User: The target is bacterial kynurenine formamidase: MGQRFVDLSMPVHQNMKLFPRIAEPKLVMKESWEEFAIGIGAGEYGEDHLTAHFSVTLSDHAGTHIDSLKHMGDENTPGPEGIPLEYCFGDGVVLDFRHLEFGSAITLDDLKGALAKINYTLKPRDIVLIQTGASEYNDEDRYLTDHVGMSAEATKYLIENDCRVTGIDAPTYDPPVWAMFETKKFWLAHKVMQTDPYWHIENLTNLKELPSHGFKLSVFPIKWVGTTGAPVRAVAILDD

The starting minibinder is: RREGIALYILWLVQLAKEAYDEAEAVAEAGGPNAEEIVEDNLRDFRNLMDKAYYNAHYYFGLEADNPDELRAMLDEILA

In silico complex, binder last:
Amino acid sequence: MGQRFVDLSMPVHQNMKLFPRIAEPKLVMKESWEEFAIGIGAGEYGEDHLTAHFSVTLSDHAGTHIDSLKHMGDENTPGPEGIPLEYCFGDGVVLDFRHLEFGSAITLDDLKGALAKINYTLKPRDIVLIQTGASEYNDEDRYLTDHVGMSAEATKYLIENDCRVTGIDAPTYDPPVWAMFETKKFWLAHKVMQTDPYWHIENLTNLKELPSHGFKLSVFPIKWVGTTGAPVRAVAILDD
Amino acid sequence: RREGIALYILWLVQLAKEAYDEAEAVAEAGGPNAEEIVEDNLRDFRNLMDKAYYNAHYYFGLEADNPDELRAMLDEILA
């Protein structure tokens, strides 16, 4: 009887599909196993293979990551180091919106309908996961155009229920950028951060592997100081 | 959806232009890490234009040889 783990995180590599202007990851080996052994003089004693290490450079919004309040704030707004840990581990809830037309904003009625469909009542510090299905093609250009996103009103409802960490399996928590241009309304769900503290995870994957609820989530950020987001290894924990 | 997609592609073209202009500015100014910064921005330019060309072809059937030509085609669609 062990716990079963489902990895909800995208692999991070230099060829990954990224939201426009997000810097390409650089994963550069700085010393090979052999170079390190030579560098400390161990070859004179018969050691020609020791440790290797890499230098890693990536955007704070590359791959599966959580946005801090600083993302929509200013220099004085807390970064990822200020994300409350109590909201980063809790009961997970998957709400399915794969039936909505690409470009749509998930309304409050849509959100309530999804909760009713699974007969679930939100509890404080529940972590709500928004399933768009876009992760199925997260290595294709359509990943940036073919998804749905949250509305401000649906987001405020989560906050009102003290569900302040939430996530989506899409490149942005809001509707796709082309839909923003169509309506002339830009990042309305993100903007909620400016008045009502909450934190969202973007670029989740494997949500179809989860039940609608009855599992735990671990979504702790790297403790980067002063950035606007941070990587998360998002993991669902099921008791089978 | 047609208008939103055209504006999205124009946004990609604008981002590509900004990356290209930054590469030129850094190349002229010089300084530590200038060559790396230039290379990064030129790669950004190419990647953004590849996205723009792909979406323009996929959604509108357009074939453009350069950013100015693509912008002109999209401006005509939005007219």

Where do they meet?

Reply: Binder helix 1 lies against a hydrophobic patch formed by target Phe19, Pro20, Val177, Trp178 and Phe181. Helix 2 reaches target Glu24, Lys26 and the stretch around Leu144. All structures and binding changes here are computed predictions, not experimental observations. Each round mutates the parent sequence, the best design so far.

User: What do Y8E and D40P do?

Reply: They greatly reduce predicted binding. Binder Tyr8 rests on target Thr145, Val177, Trp178 and Phe181; glutamate loses Thr145 and puts a charge among nonpolar groups. Proline may distort helix 2, where Asp40 and Glu36 both lose salt bridges to target Lys26. Either mutation could be responsible.

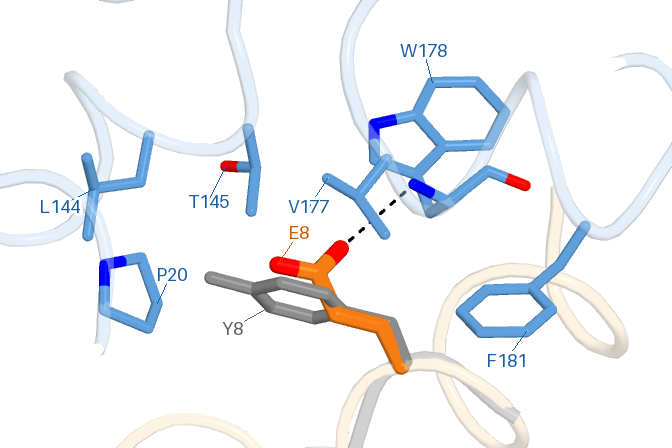
Y8E near target Val177, Trp178 and Phe181, with the old side chain gray, the new one orange and target residues blue. In every panel, a dashed line is a polar contact in that particular model; the description keeps to bonds found in a majority of the models.

User: What about Y8I with W11F?

Reply: Predicted binding is sharply reduced. Both mutations shrink aromatics that cover the hydrophobic patch, but the variant has no reliable modelled placement, so its contacts are unknown.

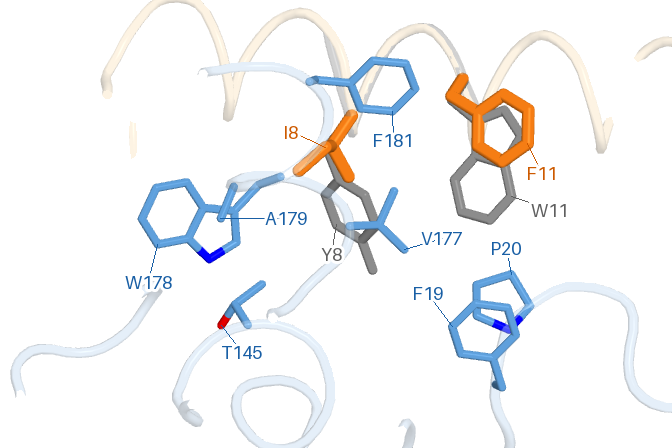
Y8I and W11F overlaid on the parent's pose, near target Phe19, Pro20, Trp178 and Phe181.

User: And E3K, L7F and L48F?

Reply: This round reduces predicted binding. The phenylalanines keep the leucines' partners, target Phe181 and Pro20, while reversing the charge of binder Glu3 removes its salt bridge to target Lys184. That loss or the added bulk may explain it.

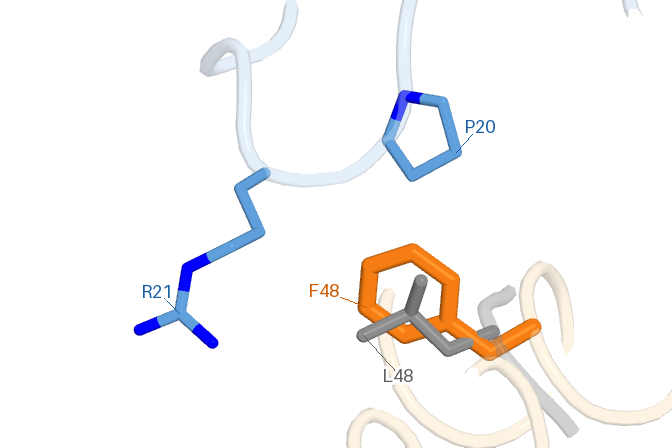
L48F beside target Pro20 and Arg21.

User: How do L7M, W11F and L15F fare?

Reply: Predicted binding is reduced. Binder positions 7 and 15 keep their partners, but the smaller ring at 11 no longer reaches target Phe19, and binder Tyr8 loses target Phe181. Thinner coverage of the patch is a plausible cause.

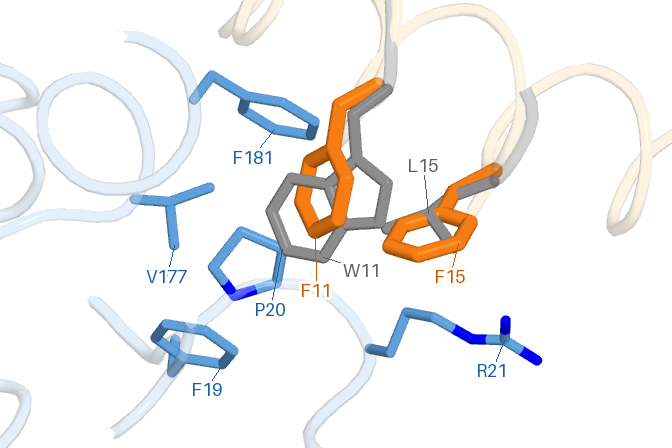
W11F and L15F near target Phe19, Pro20, Arg21 and Phe181.

User: What happens with R2H and E18Y?

Reply: Predicted binding is essentially unchanged. Binder Arg2 only grazes the target to begin with. Replacing binder Glu18 gives up a salt bridge to target Arg21, which seems dispensable here.

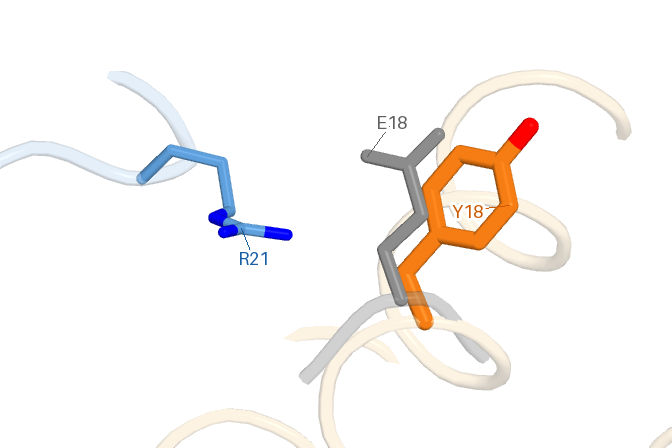
E18Y beside target Arg21.

User: And W11L with E36A?

Reply: There is a large reduction in predicted binding. Binder Trp11 spans target Phe19, Pro20, Val177 and Phe181, whereas leucine reaches only Phe181. Alanine also drops a salt bridge to target Lys26, so the two effects are mixed.

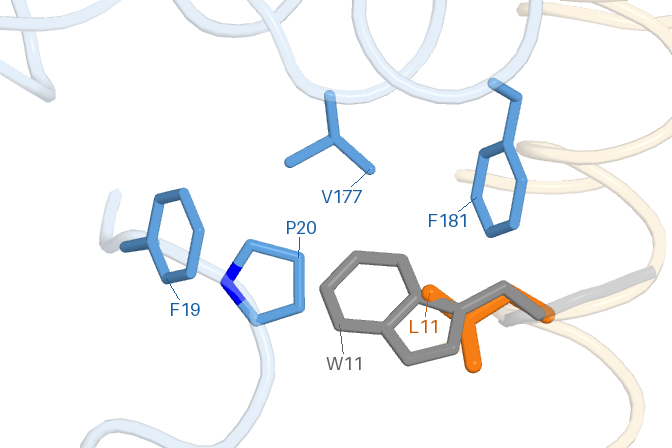
W11L among target Phe19, Pro20, Val177 and Phe181.

User: What do D44M and K51D do?

Reply: They improve predicted binding. On helix 2, Asp44 has no steady partner, while methionine packs against target Arg21. Binder position 51 trades packing on target Leu144 for a salt bridge to target Lys17, though it sits near the like-charged target Asp141. Either new contact could supply the gain, and both mutations enter the parent sequence.

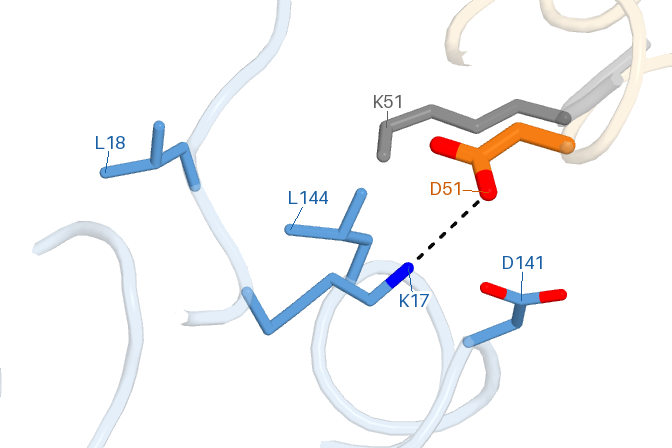
K51D near target Lys17, Asp141 and Leu144.

User: How about N47K and Y59S?

Reply: They leave predicted binding about the same, so neither is kept. Binder position 47 exchanges a hydrogen bond to target Glu24 for a salt bridge, and binder Tyr59 has only glancing contacts to lose in this parent.

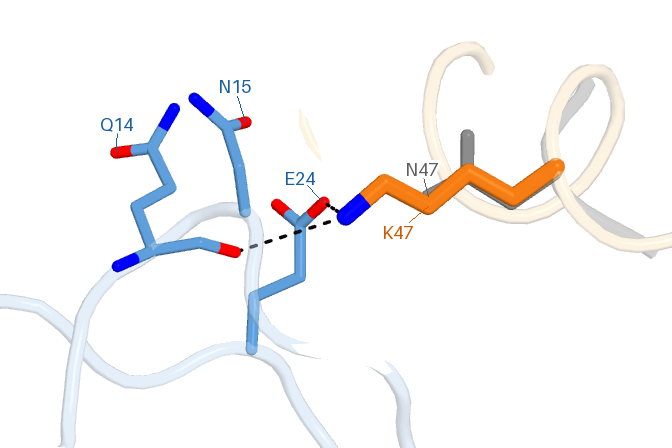
N47K near target Gln14, Asn15 and Glu24.

User: And I5V with E36D?

Reply: Predicted binding holds roughly level. Valine packs against target Trp178 as isoleucine does. The shorter aspartate loses the bridge to target Lys26, suggesting that this bridge matters little and that W11L drives the earlier loss alongside E36A.

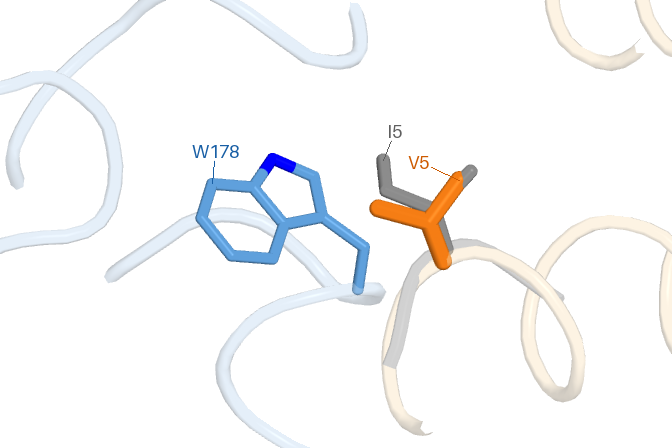
I5V beside target Trp178.

User: What comes of E3Q, Y8F and E18Y?

Reply: Predicted binding is reduced. Salt bridges to target Lys184 and Arg21 disappear, and the ring at binder position 8 loses target Phe181. Since E18Y is tolerated in an earlier round, the other two mutations are likelier causes.

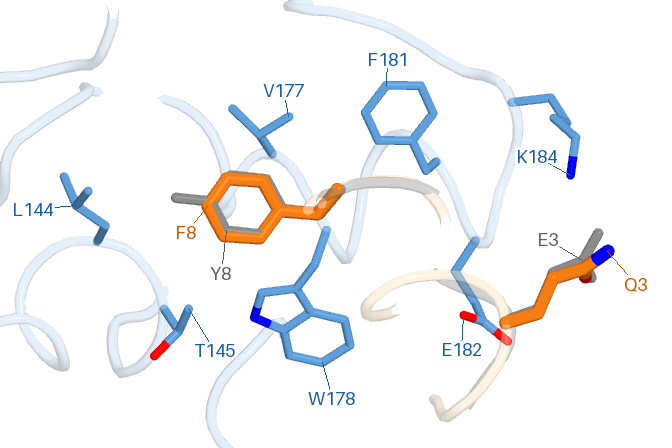
Y8F and E3Q near target Trp178, Phe181, Glu182 and Lys184.

User: What about N47R, D51L and Y59F?

Reply: Predicted binding improves, and all three join the parent sequence. Binder Arg47 leaves target Glu24 to lie against target Leu18 and hydrogen-bond to the backbone of target Ile22. Leucine gives up the bridge to target Lys17 but packs against target Asp141 and Leu144, probably easing charge repulsion. Binder Phe59 settles on target Thr145, and neighboring Tyr58 gains packing and a hydrogen bond with target Asp146. No single mutation can be credited.

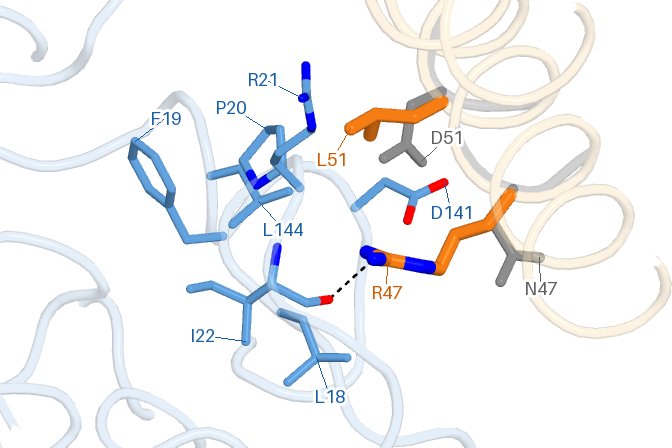
D51L and N47R near target Leu18, Ile22, Asp141 and Leu144.

User: And E18A, D40N and F59M?

Reply: Together they reduce predicted binding. Alanine loses target Arg21, asparagine turns the bridge to target Lys26 into a hydrogen bond, and methionine leaves target Thr145. Binder Tyr58 also stops packing against target Asp146, so loosening at this end of helix 2 may contribute.

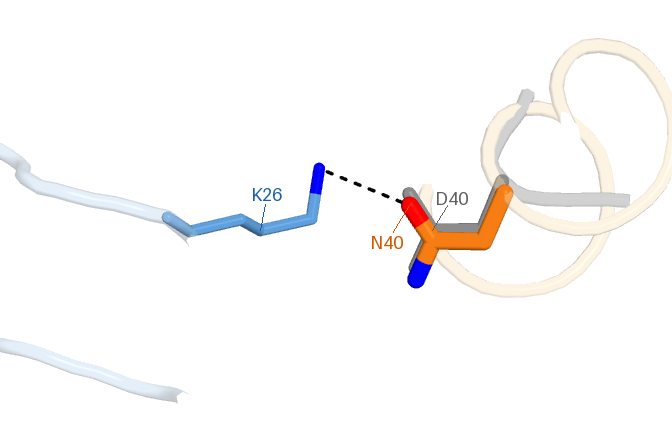
D40N beside target Lys26.

User: How do E36G, R43V and N55Q do?

Reply: Predicted binding is reduced. Salt bridges to target Lys26 and Glu24 go, as do the contacts of binder Glu18 and Met44 with target Arg21. New hydrogen bonds from binder Gln55 and Arg47 to the target backbone apparently cannot compensate. Glycine and valine may also weaken the helix.

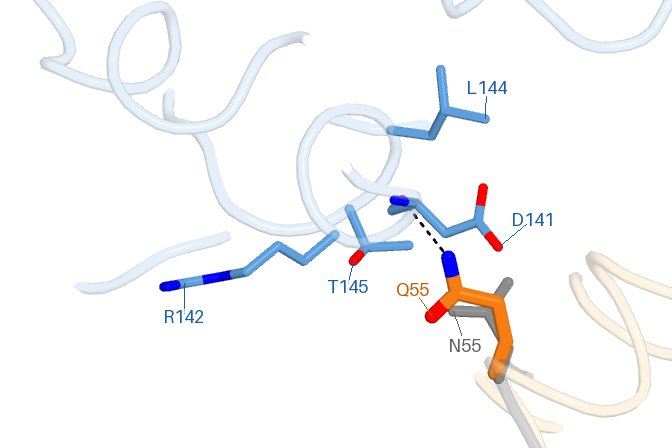
N55Q near target Asp141 and Thr145.

User: What about D40T and Y54F?

Reply: There is no appreciable change in predicted binding. A hydrogen bond from threonine replaces the salt bridge to target Lys26, seemingly an adequate substitute. Phenylalanine keeps tyrosine's packing against target Asp141 and adds Arg142.

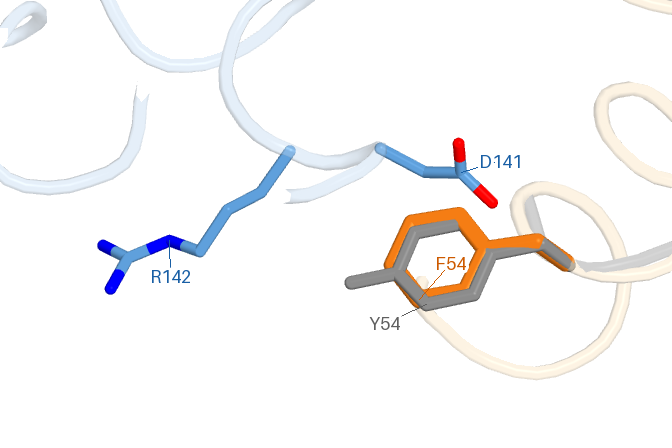
Y54F beside target Asp141 and Arg142.

User: And R43K, M44E and Y58R?

Reply: Predicted binding stays about the same. Lysine preserves the bridge to target Glu24, while glutamate largely loses target Arg21. Binder Arg58 bridges to target Asp146 but nears the positive target Arg142, and binder Phe59 loses its packing. Gains and losses may cancel.

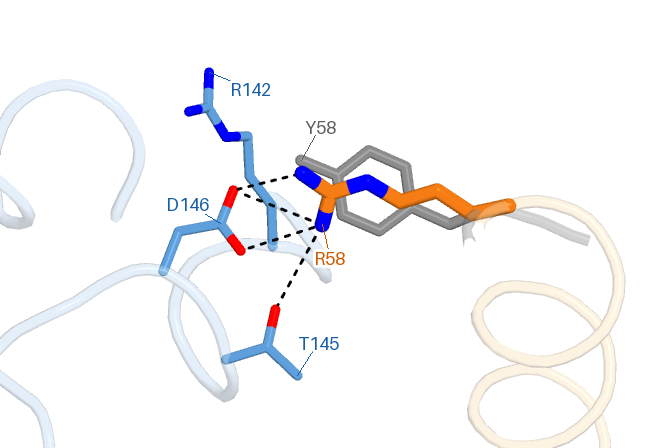
Y58R near target Arg142, Thr145 and Asp146.

User: What do R1K and L7K do?

Reply: They leave predicted binding effectively unchanged. Binder Lys1 keeps arginine's packing against target Trp178 and its backbone hydrogen bond to target Glu182. Binder Lys7 still rests on target Phe181, presumably through its hydrocarbon stem.

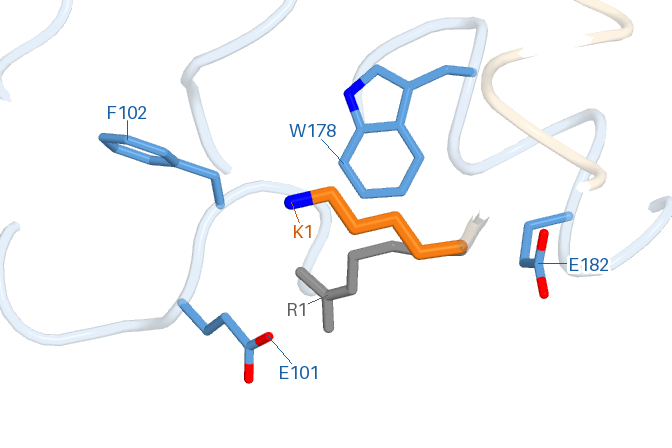
R1K near target Trp178 and Glu182.

User: And E3R, I5R and N55E?

Reply: Predicted binding is reduced. Binder Arg3 loses the bridge to target Lys184, while binder Arg5 still meets target Trp178 and position 55 stays peripheral. Binder Tyr58 and Phe59 also lose their hold on target Asp146 and Thr145. Every round replacing binder Glu3 fares worse, which suggests its bridge matters, though it is never mutated alone.

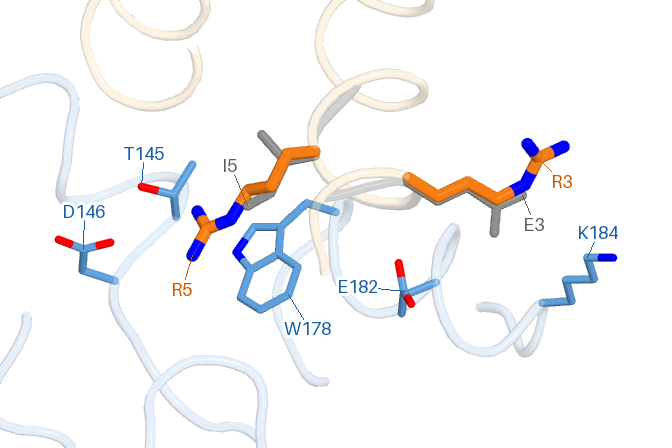
I5R and E3R near target Trp178, Glu182 and Lys184.

User: Which design is best overall?

Reply: The one carrying D44M, N47R, K51L and Y59F, whose predicted binding is greatly improved over the start, with a confidently modelled interface: RREGIALYILWLVQLAKEAYDEAEAVAEAGGPNAEEIVEDNLRMFRRLMDLAYYNAHYFFGLEADNPDELRAMLDEILA

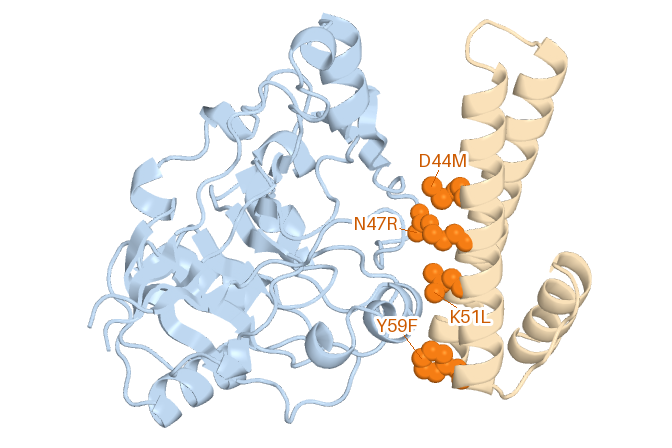
The final complex, with the target pale blue, the binder pale orange and side chains that differ from the start as orange spheres.

User: What does this target want from a binder?

Reply: The predictions favor large aromatics on helix 1, Tyr8 and Trp11, covering the target's hydrophobic patch, with an acidic residue at position 3 facing target Lys184. On helix 2 they favor Met44, Arg47, Leu51 and Phe59 as a set: nonpolar packing against target Arg21, Leu144 and Thr145, plus a long hydrogen-bond donor reaching the target backbone. Because the mutations come in groups, these individual roles are inferences.

Binder positions 1, 5, 43 and 54 accept similar side chains, and the salt bridges from 18, 36 and 40 each appear expendable on their own. The predictions argue against shrinking the two central aromatics, removing the negative charge at 3, shedding several salt bridges together, or putting proline or glycine into helix 2.